# Reading the interface between a nanobody and a MepB domain protein

Let's start on the surface our nanobody covers. The target is a MepB domain containing protein from an unclassified Rhodococcus, and it offers a helix with exposed leucines, a loop leading into that helix, and a strand just beyond it. The nanobody's CDR2 lies against the loop and helix, while CDR3 reaches toward the strand.

Here is the target: MHPELLELKRLVFDIDGSTLTDIVQEAESAEYGACAFLRDTVPVRFRVARTTPKKIGQFVTFWKRAGNGPIEPFDENDDLEILVVVTRTPERFGYFEFPKHVLRERGVLSMPGKEGKRAFRVYPTWDSPVSRTALATQLWQSRYFTDLSPGTACTLSRRTDGKPSILLDSVHPDPVGLLGEPSPTAYGDSR

And here is the starting nanobody: QVQLVESGGGSVQAGGSLRLSCAASGVLLIVLSVGWFRQAPGKQREFVAAILSRTVNLYYADSVKGRFTITRDNAKNTMYLQMDSLKPEDTAVYYCNAWRGFFSRGSKDYWGQGTQVTVSS

Co-folded model of the target and the binder:
Amino acid sequence: MHPELLELKRLVFDIDGSTLTDIVQEAESAEYGACAFLRDTVPVRFRVARTTPKKIGQFVTFWKRAGNGPIEPFDENDDLEILVVVTRTPERFGYFEFPKHVLRERGVLSMPGKEGKRAFRVYPTWDSPVSRTALATQLWQSRYFTDLSPGTACTLSRRTDGKPSILLDSVHPDPVGLLGEPSPTAYGDSR
Amino acid sequence: QVQLVESGGGSVQAGGSLRLSCAASGVLLIVLSVGWFRQAPGKQREFVAAILSRTVNLYYADSVKGRFTITRDNAKNTMYLQMDSLKPEDTAVYYCNAWRGFFSRGSKDYWGQGTQVTVSS
Repeated sequence: MHPELLELKRLVFDIDGSTLTDIVQEAESAEYGACAFLRDTVPVRFRVARTTPKKIGQFVTFWKRAGNGPIEPFDENDDLEILVVVTRTPERFGYFEFPKHVLRERGVLSMPGKEGKRAFRVYPTWDSPVSRTALATQLWQSRYFTDLSPGTACTLSRRTDGKPSILLDSVHPDPVGLLGEPSPTAYGDSR
Repeated sequence: QVQLVESGGGSVQAGGSLRLSCAASGVLLIVLSVGWFRQAPGKQREFVAAILSRTVNLYYADSVKGRFTITRDNAKNTMYLQMDSLKPEDTAVYYCNAWRGFFSRGSKDYWGQGTQVTVSS
């Protein structure tokens, strides 16, 4: 099991009582920690994003290959419901949980007449990108991001009724219109 | 129990100013991303402004850039929207929103009840 998956399991899955089963490594994308598993009964694809020398944010590949064929984006019919992307720096640790419908709406999954993506960039909320496109991307991704960094992490607690003690207890997928509106100028002059 | 409570709405002439407040209880806003959304009659709710957790960047819709300013006072656990140079097109119910991602078992985003802003021409 990839070390970053072990850490995520310790910090989140073990605390919320999730069971990970049917873990399969994806050897061709091993540098991105690529694997698939069931979280309880939910099919998950797992990746670890990587920092790059000259760009803010982190890069992740997310593609499949049938036999000896070319790499291709995932599509709506693939057996996954969630993409988990871990992000880490020496000081920070956090992860994205992207539901399938978000991957479809944001063009990651292939759809009839429109090819998806084989790779993309994620922006943890601790990053400060400056380009308009990167800021718009960070804004919508923030709905699916949890910061687990030391000194800032809320410890997830299990209540006897299964509810978190101090955290959000439901997900509302952000409608594209609410976060997909014309680019927020994130420029509020944060000098 | 988490609550977000907006205040500061009202009626103002075009060119005027208002300051909205969003006070939070049951959660610290510093650990969340926070923002303002608005909904005019017969329209979809639209993004106005946001501060993401741990970023120094502020986010604004193009329609309010340069006129509105979002701030957060962590000591008071309160977020603000300063609205200057108001236009009739800014007339809407304004909602405070706070969010974070949290597994497929359900992330929460929290919404206030809304406060009416009316700008007369």

Every structure and every change in binding we discuss is computed, not measured. Numbering runs sequentially along each chain, without an antibody scheme. Mutations are always in the binder, and each mutant is compared with the parent sequence, the best design up to that point.

## S33N

We modify the binder through S33N, and its predicted affinity falls sharply. S33, in CDR1, only grazes target T125 and S142. The mutant cannot be placed reliably on the target, and such light contacts don't explain the loss. We keep the parent.

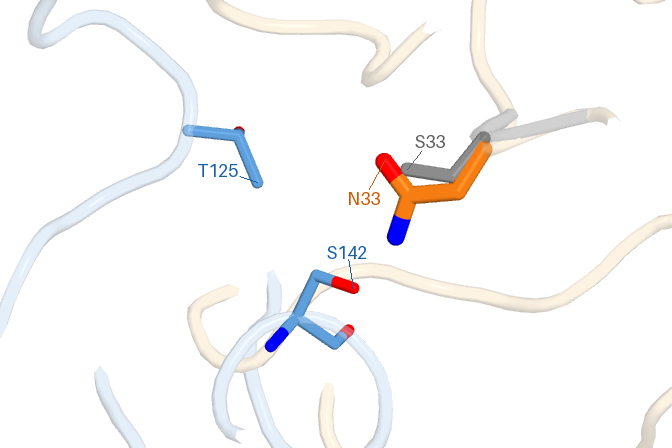
S33N is laid onto the parent's pose, with the old side chain gray, the new one orange, and target T125 and S142 blue. The close-ups each come from a single predicted structure, whose polar contacts are dashed; only those that persist from model to model count as bonds in the text.

## V56G

For predicted binding, V56G is highly detrimental. This CDR2 valine just brushes target S128 and S190, and the mutant has no dependable binding position. Glycine may make the loop too flexible, though that is an inference.

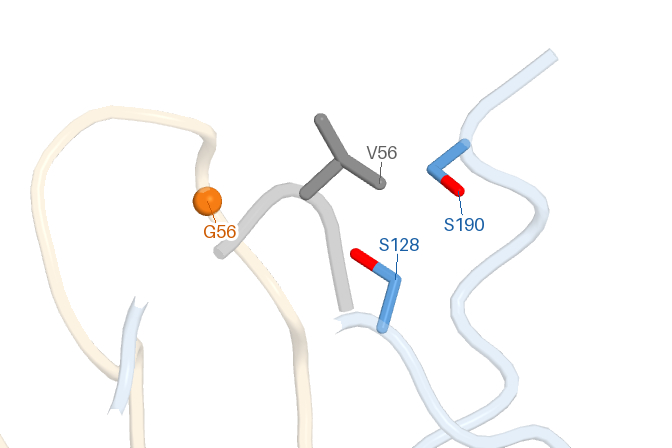
V56G is overlaid on the parent's pose near target S128 and S190.

## S33A

Next we evaluate S33A, and the result is a much looser binder in the prediction. Again, no trustworthy complex emerges. Both a larger and a smaller residue fare badly, so serine's hydroxyl may help shape this parent, despite its faint contact with target T125 and S142.

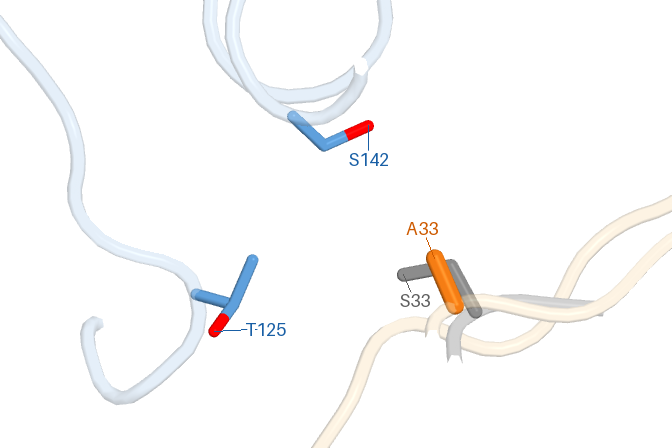
S33A appears beside target T125 and S142.

## L52M+Y59W+F102A+D109W

Following L52M+Y59W+F102A+D109W, the nanobody is expected to bind far less tightly. In the parent's CDR2, L52 and Y59 rest on the target helix around L139, with Y59 hydrogen-bonding to target Q138. In CDR3, F102 touches target L156, and D109 forms a salt bridge with target R143. Tryptophan cannot replace that charge, but with the mutant's placement uncertain and four changes together, we can't assign blame.

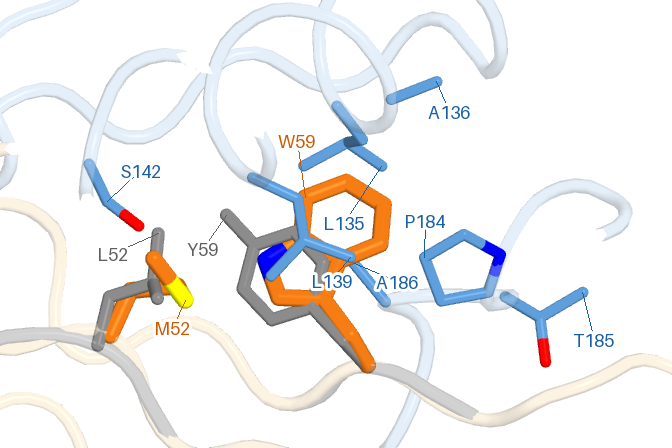
Y59W and L52M are overlaid on the parent's pose near target L135, L139 and S142.

## V31N+S33N+T55S+F103L

With V31N+S33N+T55S+F103L, predicted affinity rises, and this mutant becomes the parent sequence. The binder shifts on the target. In CDR1, N31 gives up valine's faint contacts, while N33 still skims target T125 and S142. In CDR2, T55's hydrogen bond to the target D127 backbone gives way to a backbone bond between S55 and target T125. In CDR3, position 103 moves from target V12, Y95 and E97 to C154.

No single mutation gets the credit. Notice, though, that S33N, so costly alone, is carried forward: its effect appears to depend on context.

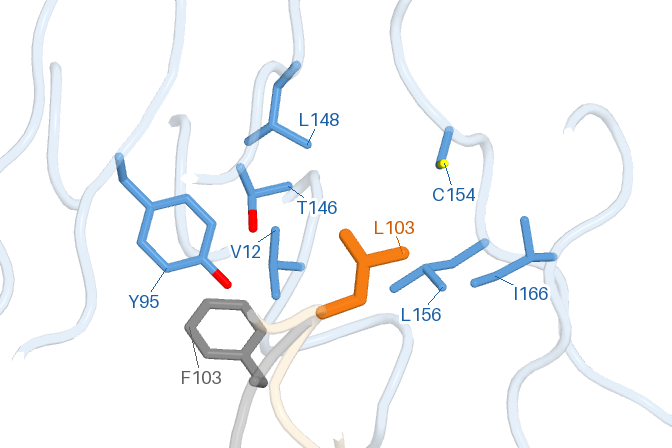
F103L is shown among target V12, Y95 and C154.

## R54Q

R54Q is roughly neutral for predicted binding, so the parent stays. In CDR2, R54 forms a salt bridge with target D147 but sits near the positive target R92. Glutamine loses the bridge, hydrogen-bonds to R92 and still rests on target W126. Lost attraction and relieved repulsion plausibly cancel.

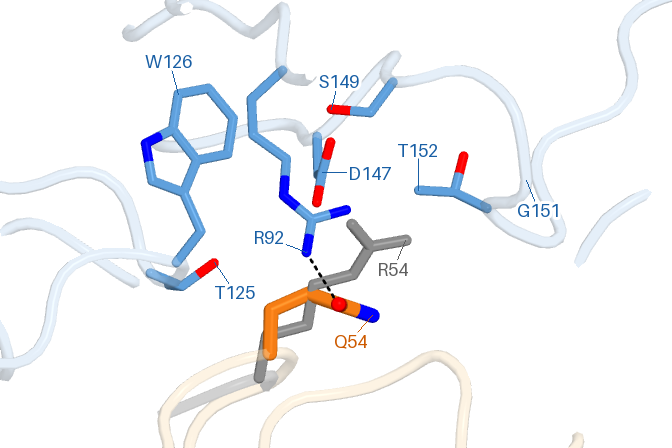
R54Q is shown with target R92, W126 and D147.

## N57L+Y59F+S104D+S107G

Now consider N57L+Y59F+S104D+S107G, a looser predicted binder than its parent. In CDR2, leucine loses N57's hydrogen bond to the target P129 backbone, and phenylalanine loses Y59's bond to target Q138, though it reaches target L139. In CDR3, aspartate loses S104's bonds to target D16 and R39, while position 107 has no lasting contact either way. The missing hydrogen bonds may together account for the decline.

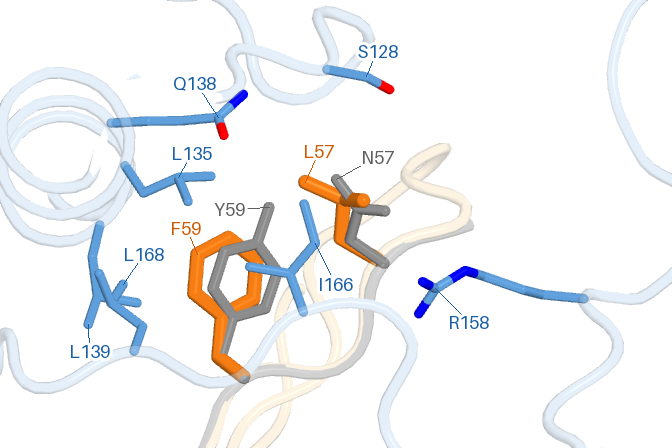
N57L and Y59F appear near target S128, L135, Q138 and L139, with the parent laid onto the mutant's pose.

## F102G

After F102G, the nanobody is predicted to bind more tightly, giving us a new parent sequence. F102 lies against target E97, Y144 and Y187. Glycine surrenders that packing but makes a backbone-to-backbone hydrogen bond with target R143. As the binder resettles, its L103 gains contact with target I82. Removing the ring probably lets CDR3 fit more closely along the target strand.

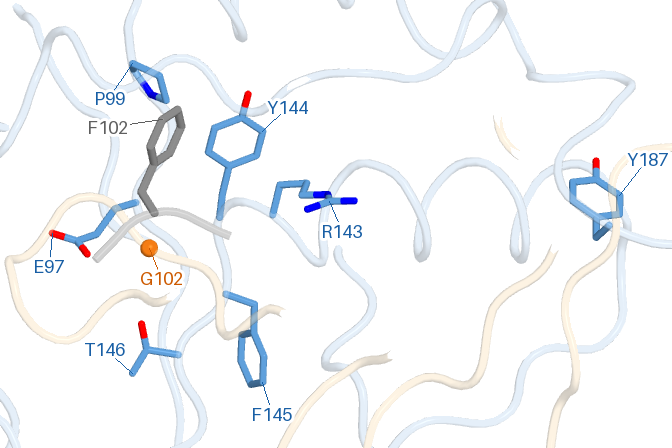
F102G is shown with target E97, R143, Y144 and Y187.

## N97V

We introduce N97V, and computed affinity drops steeply. N97, at the base of CDR3, hydrogen-bonds to target R143, which valine's side chain cannot do. The binder moves, and CDR2 loses contacts with target R92, T125 and W126. This suggests that one polar bond helps position the wider interface.

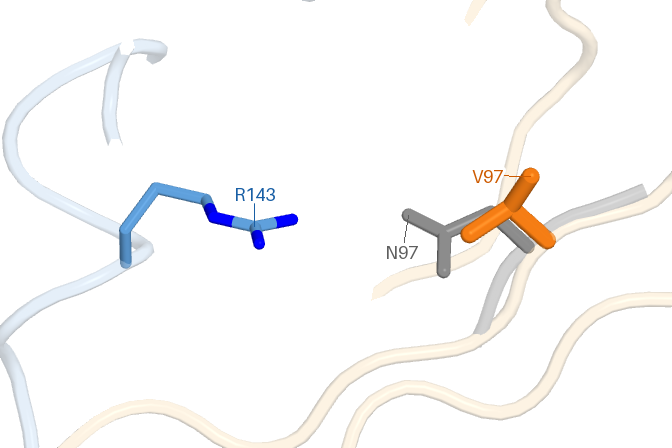
N97V appears beside target R143.

## R54L+S55N+W99E+R105H

R54L+S55N+W99E+R105H is strongly detrimental to modelled binding, leaving no credible complex to inspect. In the parent, R54 and R105 pair with target D147 and D161 respectively, S55 bonds to the target loop, and W99 bonds to target S142 while lying against R143. Both salt bridges and an aromatic surface are removed together, so any of these could matter.

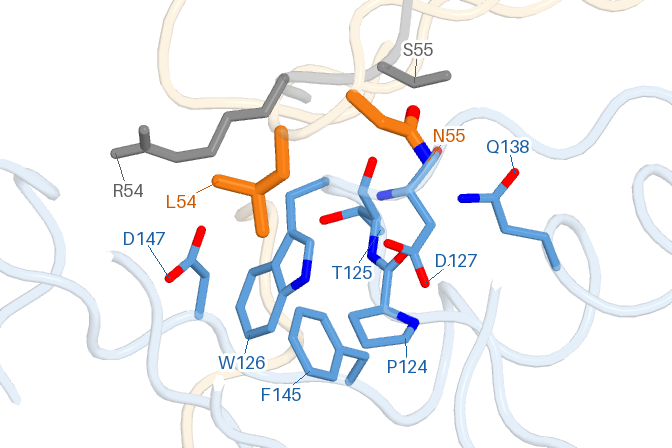
R54L and S55N are overlaid on the parent's pose near target T125, W126, D127 and D147.

## N31G+S55T+V56G+R100G

Our next mutant, N31G+S55T+V56G+R100G, is a far weaker binder by prediction. Positions 55 and 56 lose their hydrogen bonds to target T125, D127 and S128. Removing R100 costs a bond to the target D147 backbone and packing on C154, and position 31 loosens against target A153. The added glycines may also slacken the loops, but we can't separate these effects.

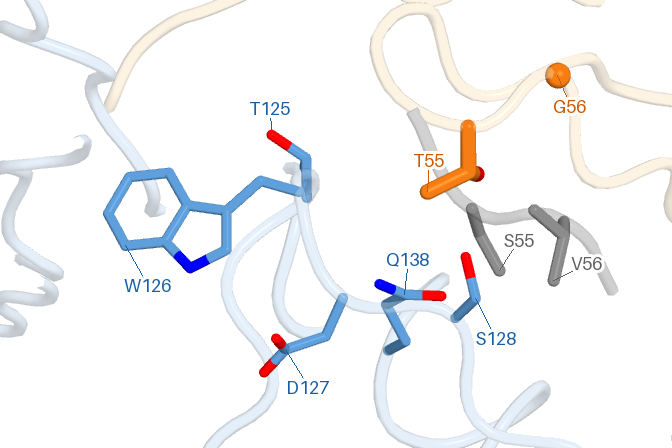
S55T and V56G are shown along target T125, W126, D127 and S128.

## G101F

Following G101F, we expect much weaker binding. G101, in CDR3, uses its backbone to hydrogen-bond with target F145 and T146. Phenylalanine trades those bonds for packing on target E97, R143, Y144 and F145. The binder shifts, and its S55 loses the bond to target D127.

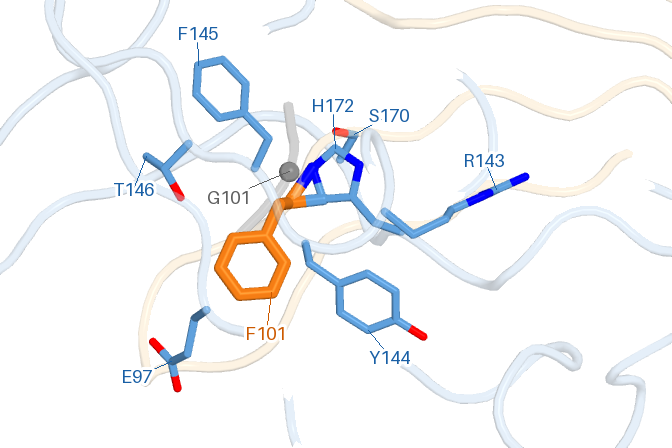
G101F is shown among target E97, R143, Y144 and F145.

## G101Y

With G101Y, predicted affinity also falls sharply. Tyrosine keeps glycine's backbone bonds and adds a hydrogen bond to target E97, yet CDR2 loses bonds to target D127 and S128. Broken bonds at position 101 therefore can't explain both aromatic mutants. More likely, a bulky ring here displaces the rest of the binder.

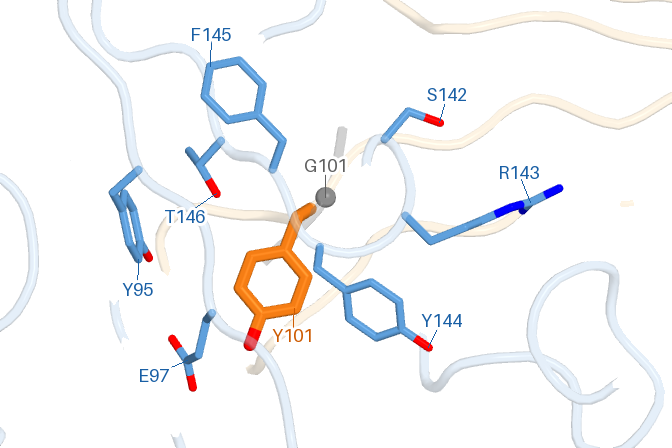
G101Y is shown with target E97, Y144, F145 and T146.

## G101S+L103R+R105Y+D109K

For computed binding, G101S+L103R+R105Y+D109K is very damaging. The mutant's placement is unresolved, so we reason from the parent. Serine adds bulk against the strand, and arginine brings charge to where L103 nestles among target I82, P99, Y144 and I166. Tyrosine removes the salt bridge to target D161, and lysine would face the positive target R143. Each is a plausible contributor.

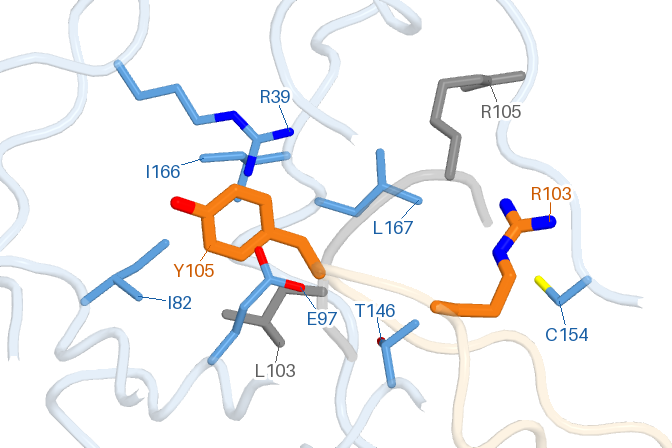
R105Y and L103R are overlaid on the parent's pose near target R39, I82, E97 and I166.

## S55P

Turning to S55P, we get a much looser predicted binder. Serine bonds to the backbone of target T125 and D127. Proline, with neither an amide hydrogen nor a hydroxyl, simply rests on target W126. Its neighbors find new bonds to the loop, but these apparently don't compensate for the contacts lost.

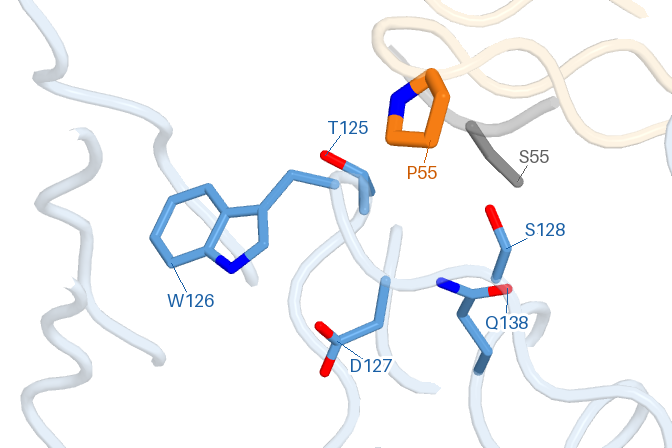
S55P appears beside target T125, W126 and D127.

## N31I

After N31I, the nanobody is expected to bind less tightly. N31 sits against target A153, which isoleucine hardly reaches despite being more hydrophobic. The binder shifts, losing R100's contact with target C154 and G102's bond to target R143, so the cost may be indirect.

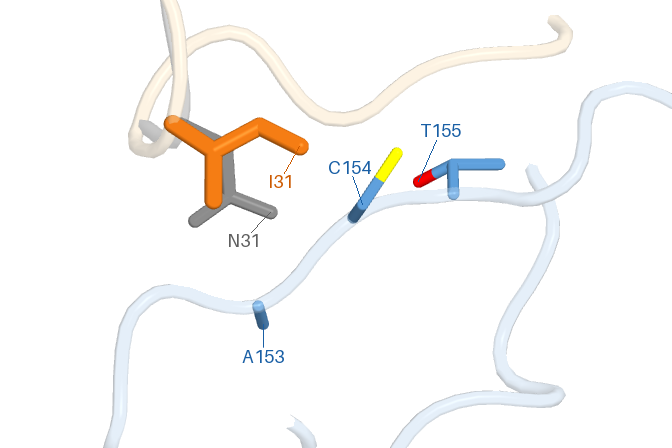
N31I appears near target A153, C154 and T155, with the parent laid onto the mutant's pose.

## What this target wants

The best design carries V31N+S33N+T55S+F102G+F103L. It is predicted to bind far better than the start, with a confidently modelled interface.

Here is its sequence: QVQLVESGGGSVQAGGSLRLSCAASGVLLINLNVGWFRQAPGKQREFVAAILSRSVNLYYADSVKGRFTITRDNAKNTMYLQMDSLKPEDTAVYYCNAWRGGLSRGSKDYWGQGTQVTVSS

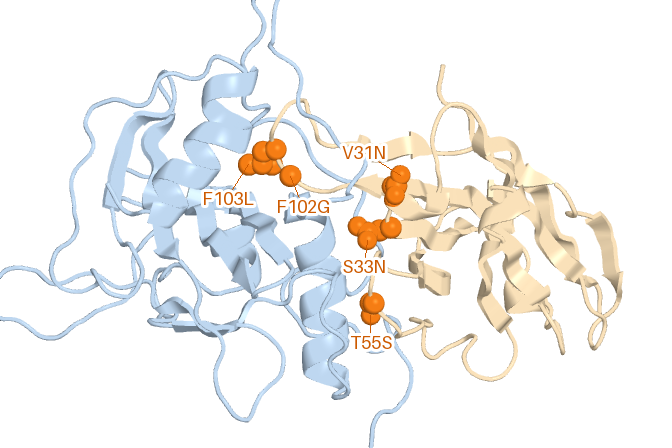
The whole final complex shows the target in pale blue and the binder in pale orange, with side chains that differ from the start as orange spheres.

So, what do the predictions favor? First, a CDR3 whose backbone bonds to target R143, F145 and T146, with glycines at binder positions 101 and 102. Beside them, L103 occupies a largely hydrophobic patch, and R105 pairs with target D161. Target R143 is met by the binder's polar N97, aromatic W99 and acidic D109.

Second, they favor a CDR2 that covers the helix with L52 and Y59 and hydrogen-bonds to the preceding loop through S55, N57 and the backbone of V56. Position 54 accepts arginine or glutamine.

They disfavor aromatic rings at 101, proline at 55, glycine at 56, valine at 97 and isoleucine at 31, while position 33 seems to depend on context. On this surface, extra side-chain packing appears to be a poor trade when it disturbs the backbone fit.